The target was a MarR family transcriptional regulator.

Target sequence: MDDQDPGLQLVHLLRAVTVELDLFAAEFAARNGLHSTDVRALIHLLDARRESVDATPGWLGAQLGVNSASTTALVDRLERLGLVRRERDTRDRRRVLLVVRDEAVTLGWSFFGPLIEEMVAEMRSFDEGELATVRRFLVAMRDVSEARRRVQRGGSGRAAGDGAGGSGGR

Starting minibinder sequence: DDDDEEDDRLYESQMRSLRRILDGNLDILENGEGASGATKREAIFTLLLTVYEMFKLFFEHFLRKNR

Predicted complex (target, then binder):
């Protein structure tokens, strides 16, 4: 493959952009003292809020794959940080619901918003046809990546068996 | 072994959940004609965190399988 292939250059540029966005998100987590599991908890609680799902500590622990003690410690940390609050379910007072505070979303946007706004402003230098082409490109790259991942998952048992057990005398 | 199989199941479950969350928030941004600015901001925030965590989980899982 020619290293000067325009398509290969675009793949590397796509990687560079995703790296920069990941570094930006890592900075948000670091500034707010968030562990990886804390970030995943926020993701699930934000999604539960969007879908109007009742998010109990038991439900959250199940989503994260962690035990009740770890879930309690995580929720305590998020509450101490002012990102989540506990409230009693008015329909079932034996249940505690976990709610992402509006302040957490505001904090997130105060950090990410300037970046997003600057990126969108830069996009104004592209006309509508150019942006439509970029949209089609990004959708295509997402779909190719997902399809390849499904192939790897579906074949991993067979490929792992081939690689692991081949000539080892097993 | 049992630990490797449990790790793989947890990883796959977490990635599946994060992918559903990713797709849901993308749908709001791409097709949510009546969504408020606040709703779109929340979707963007969730999306960026989700993509970041999916990459992190993938990389950590890859390192464990290839040590």
């Amino acid at each position: 493959m020619d290293d000067q292939d325009p398509g290969l250059q675009l793949v590397h540029l796509l990687r560079a952009v995703t790296v920069e966005l990941d570094l930006f998100a890592a900075e948000f987590a670091a500034r707010n003292g968030l562990h990886s599991t804390d970030v995943r908890a926020l993701i699930h609680l934000l999604d539960a809020r969007r879908e109007s799902v009742d998010a109990t500590p038991g439900w959250l622990g199940a989503q994260l794959g962690v035990n009740s003690a770890s879930t309690t410690a995580l929720v305590d940390r998020l509450e101490r940080l002012g990102l989540v609050r506990r409230e009693r379910d008015t329909r079932d007072r034996r249940r505690v619901l976990l709610v992402v505070r509006d302040e957490a979303v505001t904090l997130g946007w105060s950090f990410f918003g300037p970046l997003i706004e600057e990126m969108v402003a830069e996009m104004r230098s592209f006309d509508e046809g150019e942006l439509a082409t970029v949209r089609r490109f990004l959708v295509a790259m997402r779909d190719v990546s997902e399809a390849r991942r499904r192939v790897q998952r579906g074949g991993s048992g067979r490929a792992a068996g081939d690689g692991a057990g081949g000539s080892g005398g097993r | 072994d049992d630990d490797d199989e449990e790790d793989d199941r947890l990883y796959e479950s977490q990635m599946r959940s994060l992918r559903r969350i990713l797709d849901g928030n993308l749908d709001i941004l791409e097709n949510g004609e009546g969504a408020s600015g606040a709703t779109k901001r929340e979707a963007i925030f969730t999306l960026l965190l989700t993509v970041y965590e999916m990459f992190k989980l993938f990389f950590e899982h890859f390192l464990r399988k290839n040590r």

All structures and binding changes here came from a computational model assessing predicted interfaces, and none was measured.

## Candidate 1: I21W

As far as predicted binding went, I21W was severely detrimental. In the starting design, Ile21 on the binder's first helix nestled against the target's Ile43, His44 and Asp47. With tryptophan there, the binder could not be placed reliably, perhaps because the large indole did not fit where a compact, branched side chain had. The starting design remained the incumbent.

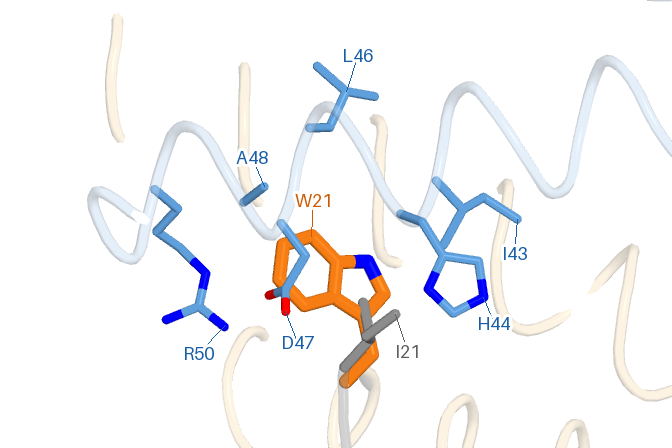
I21W is laid onto the earlier pose, with the old side chain gray, the new one orange, and target residues including Ile43, His44 and Asp47 blue. Here and below, any dashes link polar atoms that lie close in one sampled model; a bond that most other predictions lack is treated as absent in the text.

## Candidate 2: T50L

For the binder carrying T50L, modelled association was disfavored relative to the incumbent. Thr50, on the second helix, touched the target's Ile43, and so did leucine. Elsewhere, binder Tyr52 picked up target Val39, while binder Thr46 lost target Leu46. The more hydrophobic side chain found no new partner and may have disturbed nearby packing, so threonine stayed.

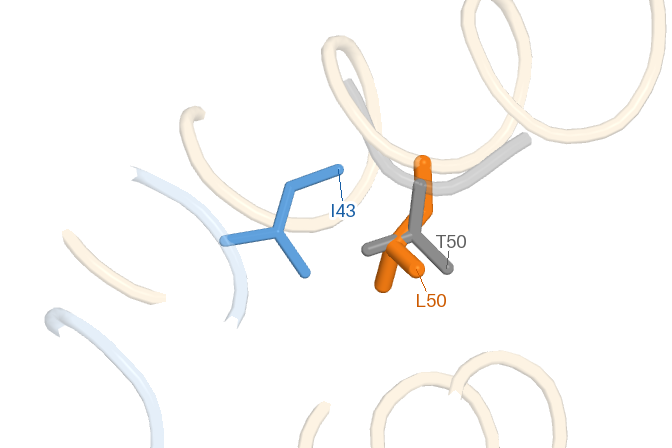
T50L is shown beside the target's Ile43.

## Candidate 3: L48F

The L48F variant's predicted affinity was higher than the incumbent's. Leu48, on the second helix, had reached only the target's Phe112. Phenylalanine kept that contact and added Leu21, Leu115 and Ile116, suggesting that its broad ring filled a hydrophobic hollow that leucine had left partly empty. This candidate became the incumbent.

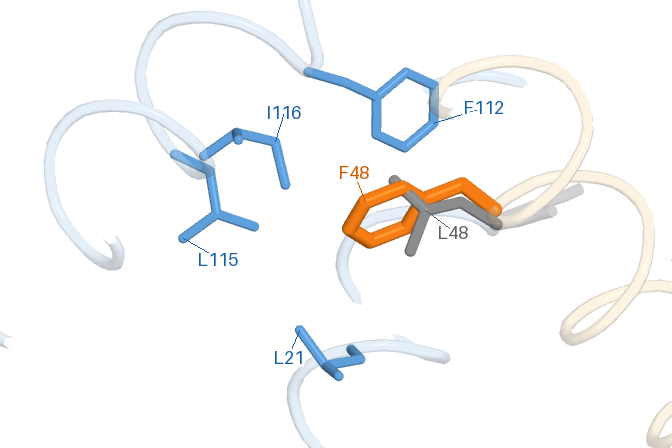
L48F is shown among the target's Leu21, Phe112, Leu115 and Ile116.

## Candidate 4: R20E

Against the target, R20E made for a far worse predicted binder. In the incumbent, Arg20 on the first helix formed a salt bridge with the target's Asp47. The glutamate variant yielded no trustworthy complex and was dropped. Reversing the charge probably replaced an attraction with repulsion between two carboxylates.

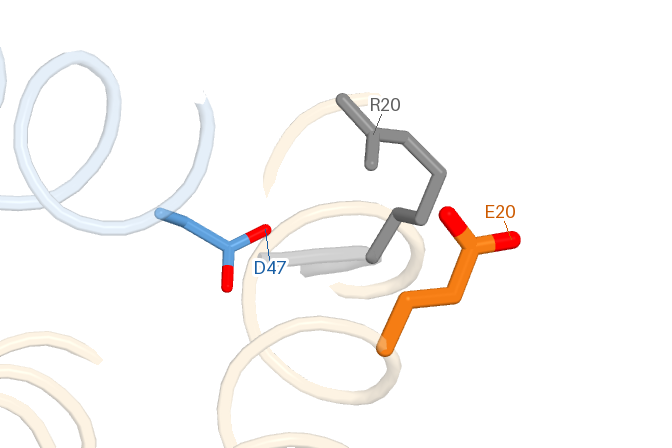
R20E is shown with the target's Asp47.

## Candidate 5: L49I

In terms of computed binding, L49I was strongly detrimental. Leu49, on the second helix, lay against the target's Phe28, Val39 and Ile43, but with isoleucine the binder's position became uncertain. The two side chains are isomers, so shape was the likely cause: isoleucine branches closer to the backbone and fills space differently. Leucine was retained.

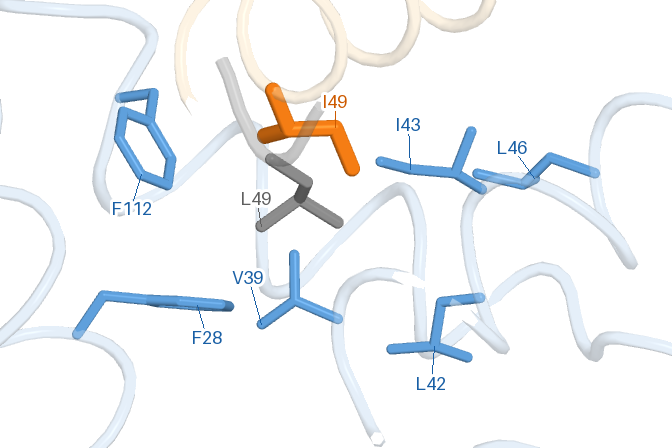
L49I is shown with target residues including Phe28, Val39, Ile43 and Phe112.

## Candidate 6: Y52F

With Y52F, predicted association was heavily disfavored relative to the incumbent. Tyr52, on the second helix, had rested on the target's Ala25 and Ala26. Phenylalanine instead met Leu21 and Phe112, and the binder shifted. Its Ile44, Phe45 and Phe48 lost the target's Ile116, Phe28 and Leu21, respectively. Without its hydroxyl, the ring may have favored a more hydrophobic site at its neighbors' expense. Tyrosine stayed.

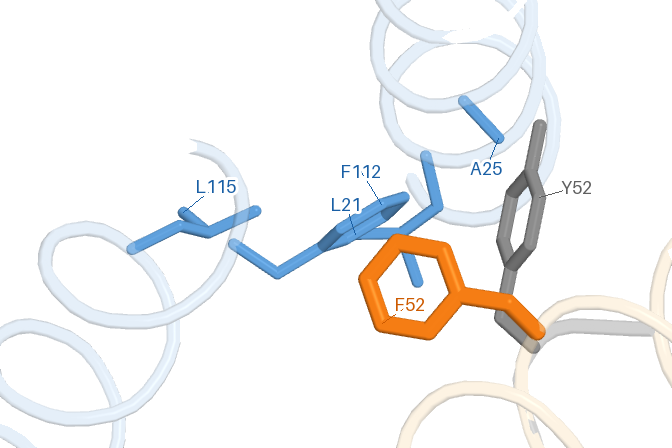
Y52F is shown with the target's Leu21, Ala25, Phe112 and Leu115, with the old binder laid onto the new pose.

## Candidate 7: R20Y and Y52I

The computed affinity of the variant combining R20Y and Y52I was far lower than the incumbent's. Binder Tyr20 had no lasting contact to replace the salt bridge to target Asp47, and binder Ile52 touched target Leu21 instead of Ala25 and Ala26. The binder shifted, gaining contacts with the target's Arg50, Trp109 and Arg149 but losing some with Phe28, Val39 and Leu46. Either mutation could have been responsible, and neither was kept.

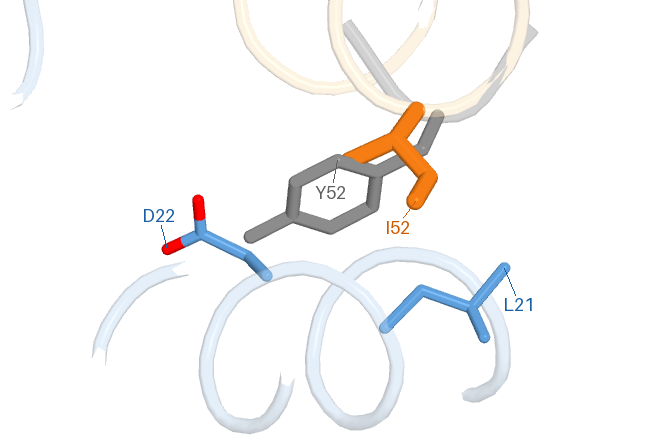
Y52I is shown near the target's Leu21 and Asp22, with the old binder laid onto the new pose.

## Candidate 8: L57H

L57H made for a much poorer binder in the model. Leu57, on the second helix, only grazed the target's Arg40, yet histidine left the binder without a convincing placement. So light a contact did not explain so large an effect. The incumbent stood.

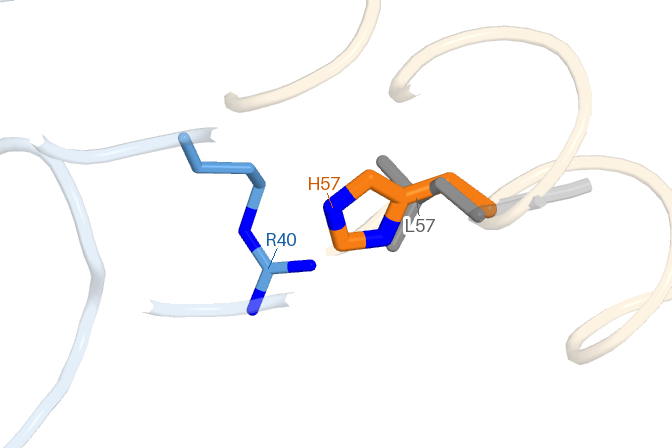
L57H is laid onto the earlier pose beside the target's Arg40.

## Candidate 9: I21R

For predicted binding, I21R was highly detrimental. The packing of binder Ile21 against the target's Ile43, His44 and Asp47 gave way to an uncertain complex. Arginine could in principle have paired with Asp47, but, as with tryptophan, losing a compact hydrophobic fit seemed to matter more. The mutation was discarded.

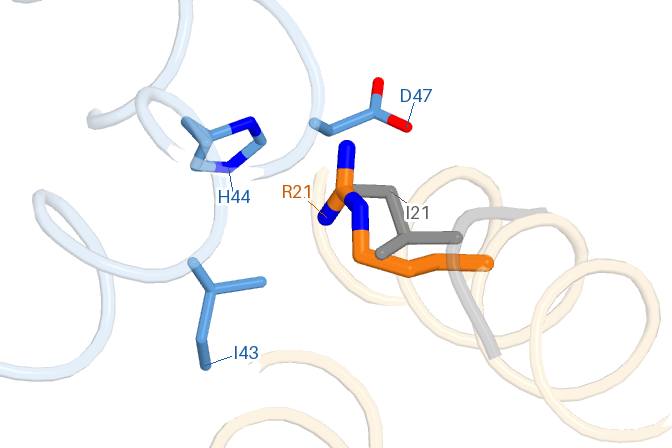
I21R is laid onto the earlier pose with the target's Ile43, His44 and Asp47.

## Candidate 10: F55L

For the binder carrying F55L, modelled association was about on par with the incumbent. Both side chains at this second-helix position touched the target's Asp22. Elsewhere, binder Arg19 no longer sat near the like-charged target Arg142, with no evident benefit. The aromatic ring appeared dispensable, plausibly because neither hydrophobic residue offered much to a carboxylate. The incumbent kept its place.

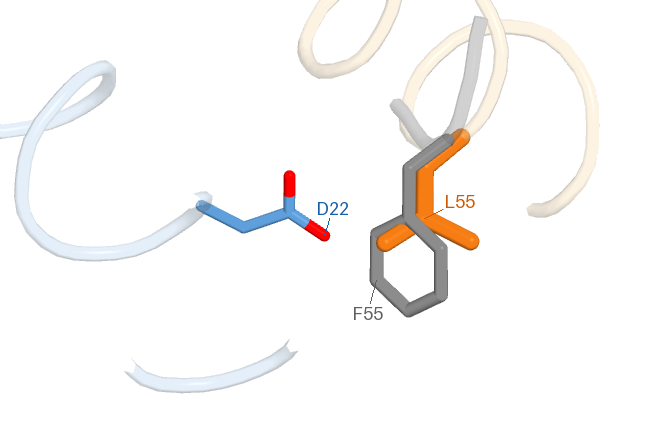
F55L is shown beside the target's Asp22.

## Candidate 11: I21M

The I21M variant's expected affinity was far lower than the incumbent's. Where binder Ile21 had fitted against the target's Ile43, His44 and Asp47, methionine gave no dependable arrangement. Methionine is hydrophobic too, but longer and more flexible. Together with the tryptophan and arginine results, this pointed to a need for isoleucine's short, branched shape, and isoleucine stayed.

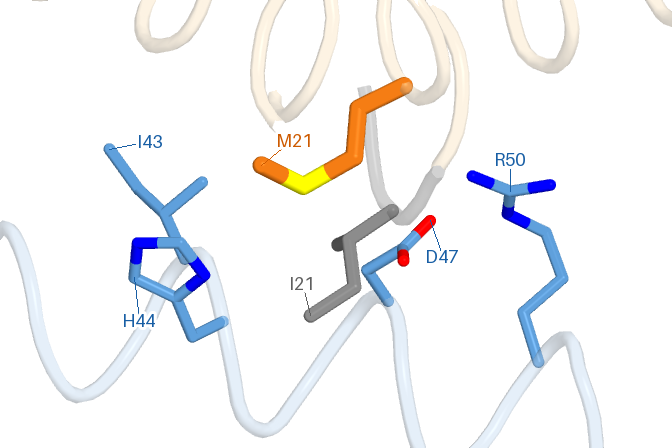
I21M is laid onto the earlier pose with the target's Ile43, His44, Asp47 and Arg50.

## Candidate 12: F48V

Against the target, F48V made for a worse predicted binder. Valine held on to the target's Phe112 but fell short of Leu21, Leu115 and Ile116. New contacts from binder Arg19 to target Glu146 and from binder Asn25 to target Arg50 did not compensate. Both leucine and valine had now trailed phenylalanine, supporting the idea that this hollow needed a large side chain. The binder kept Phe48.

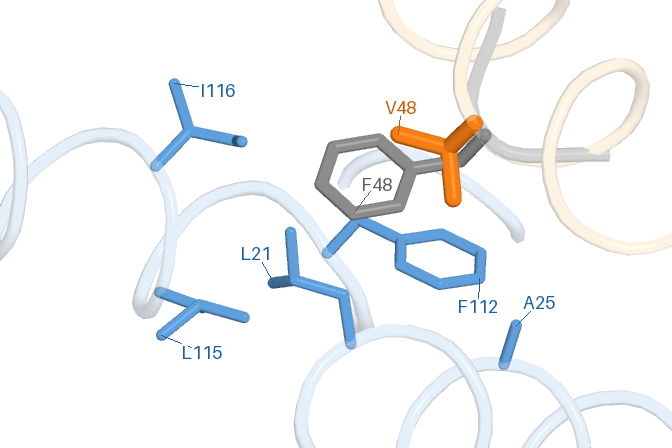
F48V is shown with target residues including Leu21, Phe112, Leu115 and Ile116.

## Candidate 13: F45I

As far as modelled binding went, F45I was beneficial. Phe45, on the second helix, had contacted the target's Phe28, Leu46, Val105, Gly108 and Phe112. Isoleucine gave up Phe28 and Leu46, kept the others and added Trp109. Elsewhere, binder Thr46 and Lys56 lost target Leu46 and Ser36, respectively, and binder Arg19 was no longer close to target Arg142.

The smaller residue may have sat more comfortably against the target helix bearing Gly108 and Trp109, although the contacts alone did not settle this. The new incumbent carried F45I along with L48F.

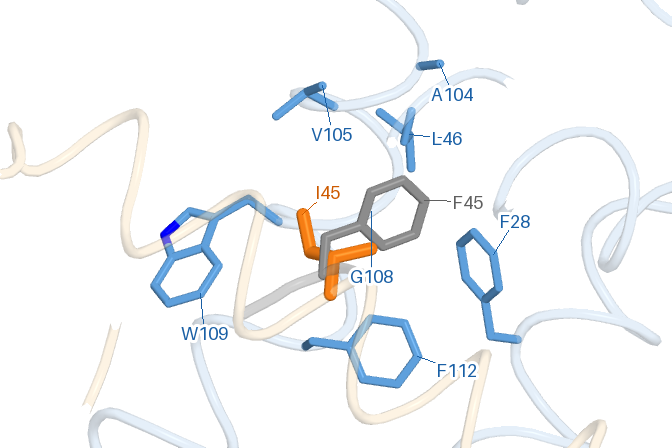
F45I is shown with target residues including Phe28, Leu46, Val105, Gly108, Trp109 and Phe112.

## Candidate 14: R19W

With R19W, computed association was strongly disfavored relative to the incumbent. Arg19, on the first helix, had sat near the target's similarly charged Arg149. Tryptophan leaned on target Arg142 instead, and the binder moved. Its Glu30 lost a salt bridge to Arg142, and its Ile45 and Phe48 lost target Val105 and Leu115, respectively. Binder Phe55 gained target Thr18, but binder Arg20 came near another positive charge, target Arg50. Removing an apparent repulsion seemingly cost more than it saved, and arginine stayed.

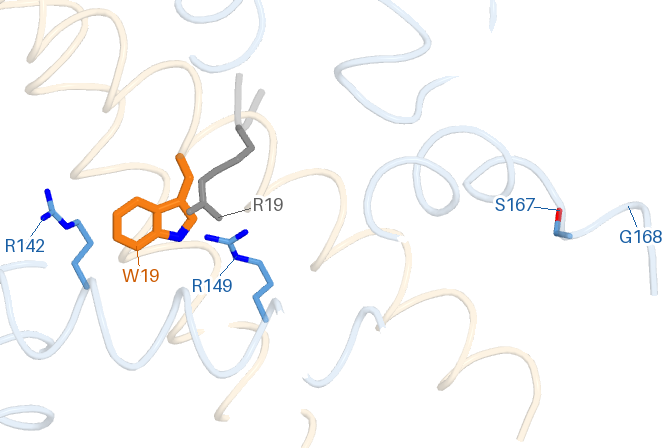
R19W is shown with target residues including Arg142 and Arg149.

## Candidate 15: L49R and E53W

The predicted affinity of the variant with L49R and E53W was much lower than the incumbent's. On the second helix, Leu49 had been seated among the target's Phe28, Val39, Ile43 and Phe112. Binder Glu53 had lain against Val39 and Ile43, with a hydrogen bond to target Ser36 and a salt bridge to target Arg40. No credible complex emerged for the variant. Burying a charge and removing those polar bonds were both plausible causes, but their effects could not be separated. Neither mutation was kept.

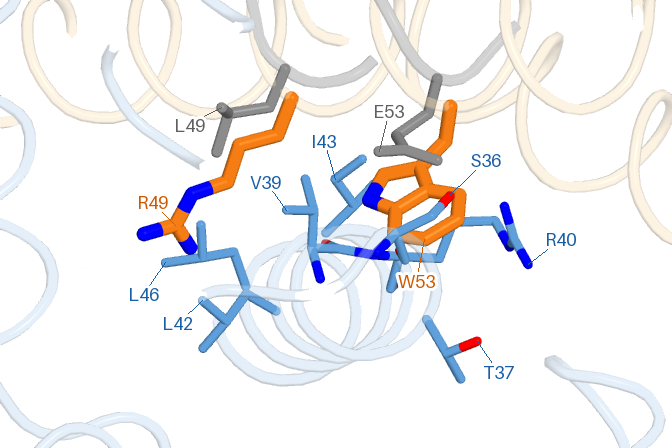
L49R and E53W are laid onto the earlier pose with target residues including Ser36, Val39, Arg40 and Ile43.

## Candidate 16: R41K and F55K

Together, R41K and F55K made for a better predicted binder. Both sat on the second helix. Lys41 lay against the target's Trp109, as arginine had, while Lys55 turned a glancing contact with target Asp22 into a salt bridge. Binder Glu42 and Glu60 gained salt bridges to target Arg50 and Arg40, respectively, and binder Lys56 gained a hydrogen bond to target Ser36. Binder Leu18 lost target Ile43.

Charge pairing with Asp22 was an attractive explanation, since leucine at position 55 had changed little, but neither lysine was tested alone. Both were carried forward.

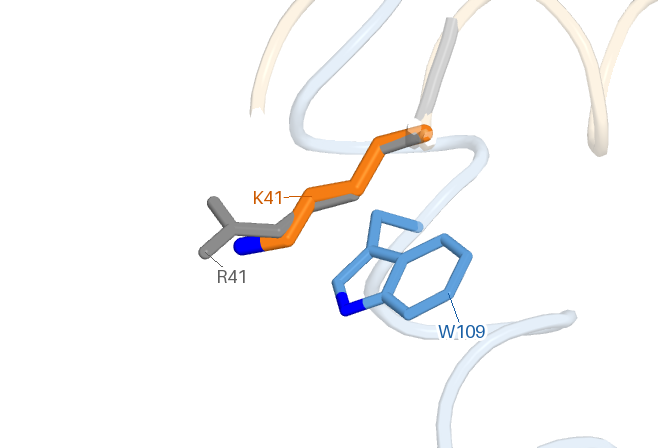
R41K is shown beside the target's Trp109.

## The final design and the target's preferences

The best design overall combined R41K, F45I, L48F and F55K, and was predicted to bind far better than the starting one.

Final sequence: DDDDEEDDRLYESQMRSLRRILDGNLDILENGEGASGATKKEAIITLFLTVYEMKKLFFEHFLRKNR

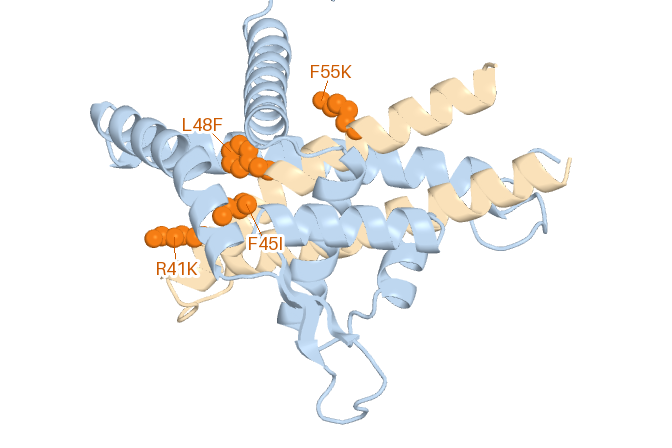
The whole final complex is shown with the target pale blue, the binder pale orange, and the side chains that differ from the start as orange spheres.

The predictions favored a closely fitted hydrophobic face on the binder's second helix. This meant a large aromatic ring at position 48 for the target's Leu21, Phe112, Leu115 and Ile116, isoleucine at 45 against Val105, Gly108, Trp109 and Phe112, and leucine at 49 against Phe28, Val39 and Ile43. Tyrosine was preferred at 52, beside the target's Ala25 and Ala26. On the first helix, isoleucine at 21 outperformed every replacement tried.

Around this core, the favored design matched the target's charges. Binder Arg20 and Lys55 paired with target Asp47 and Asp22, while binder glutamates at 30, 42, 53 and 60 met target arginines, though most of these pairs were not tested individually.

The predictions argued against shrinking binder position 48, reversing the charge at 20, and introducing tryptophan at 19, leucine at 50 or histidine at 57. They also disfavored the seemingly conservative I21M, L49I and Y52F, suggesting that at these positions the target wanted a particular shape or functional group, and that similar chemistry was not enough.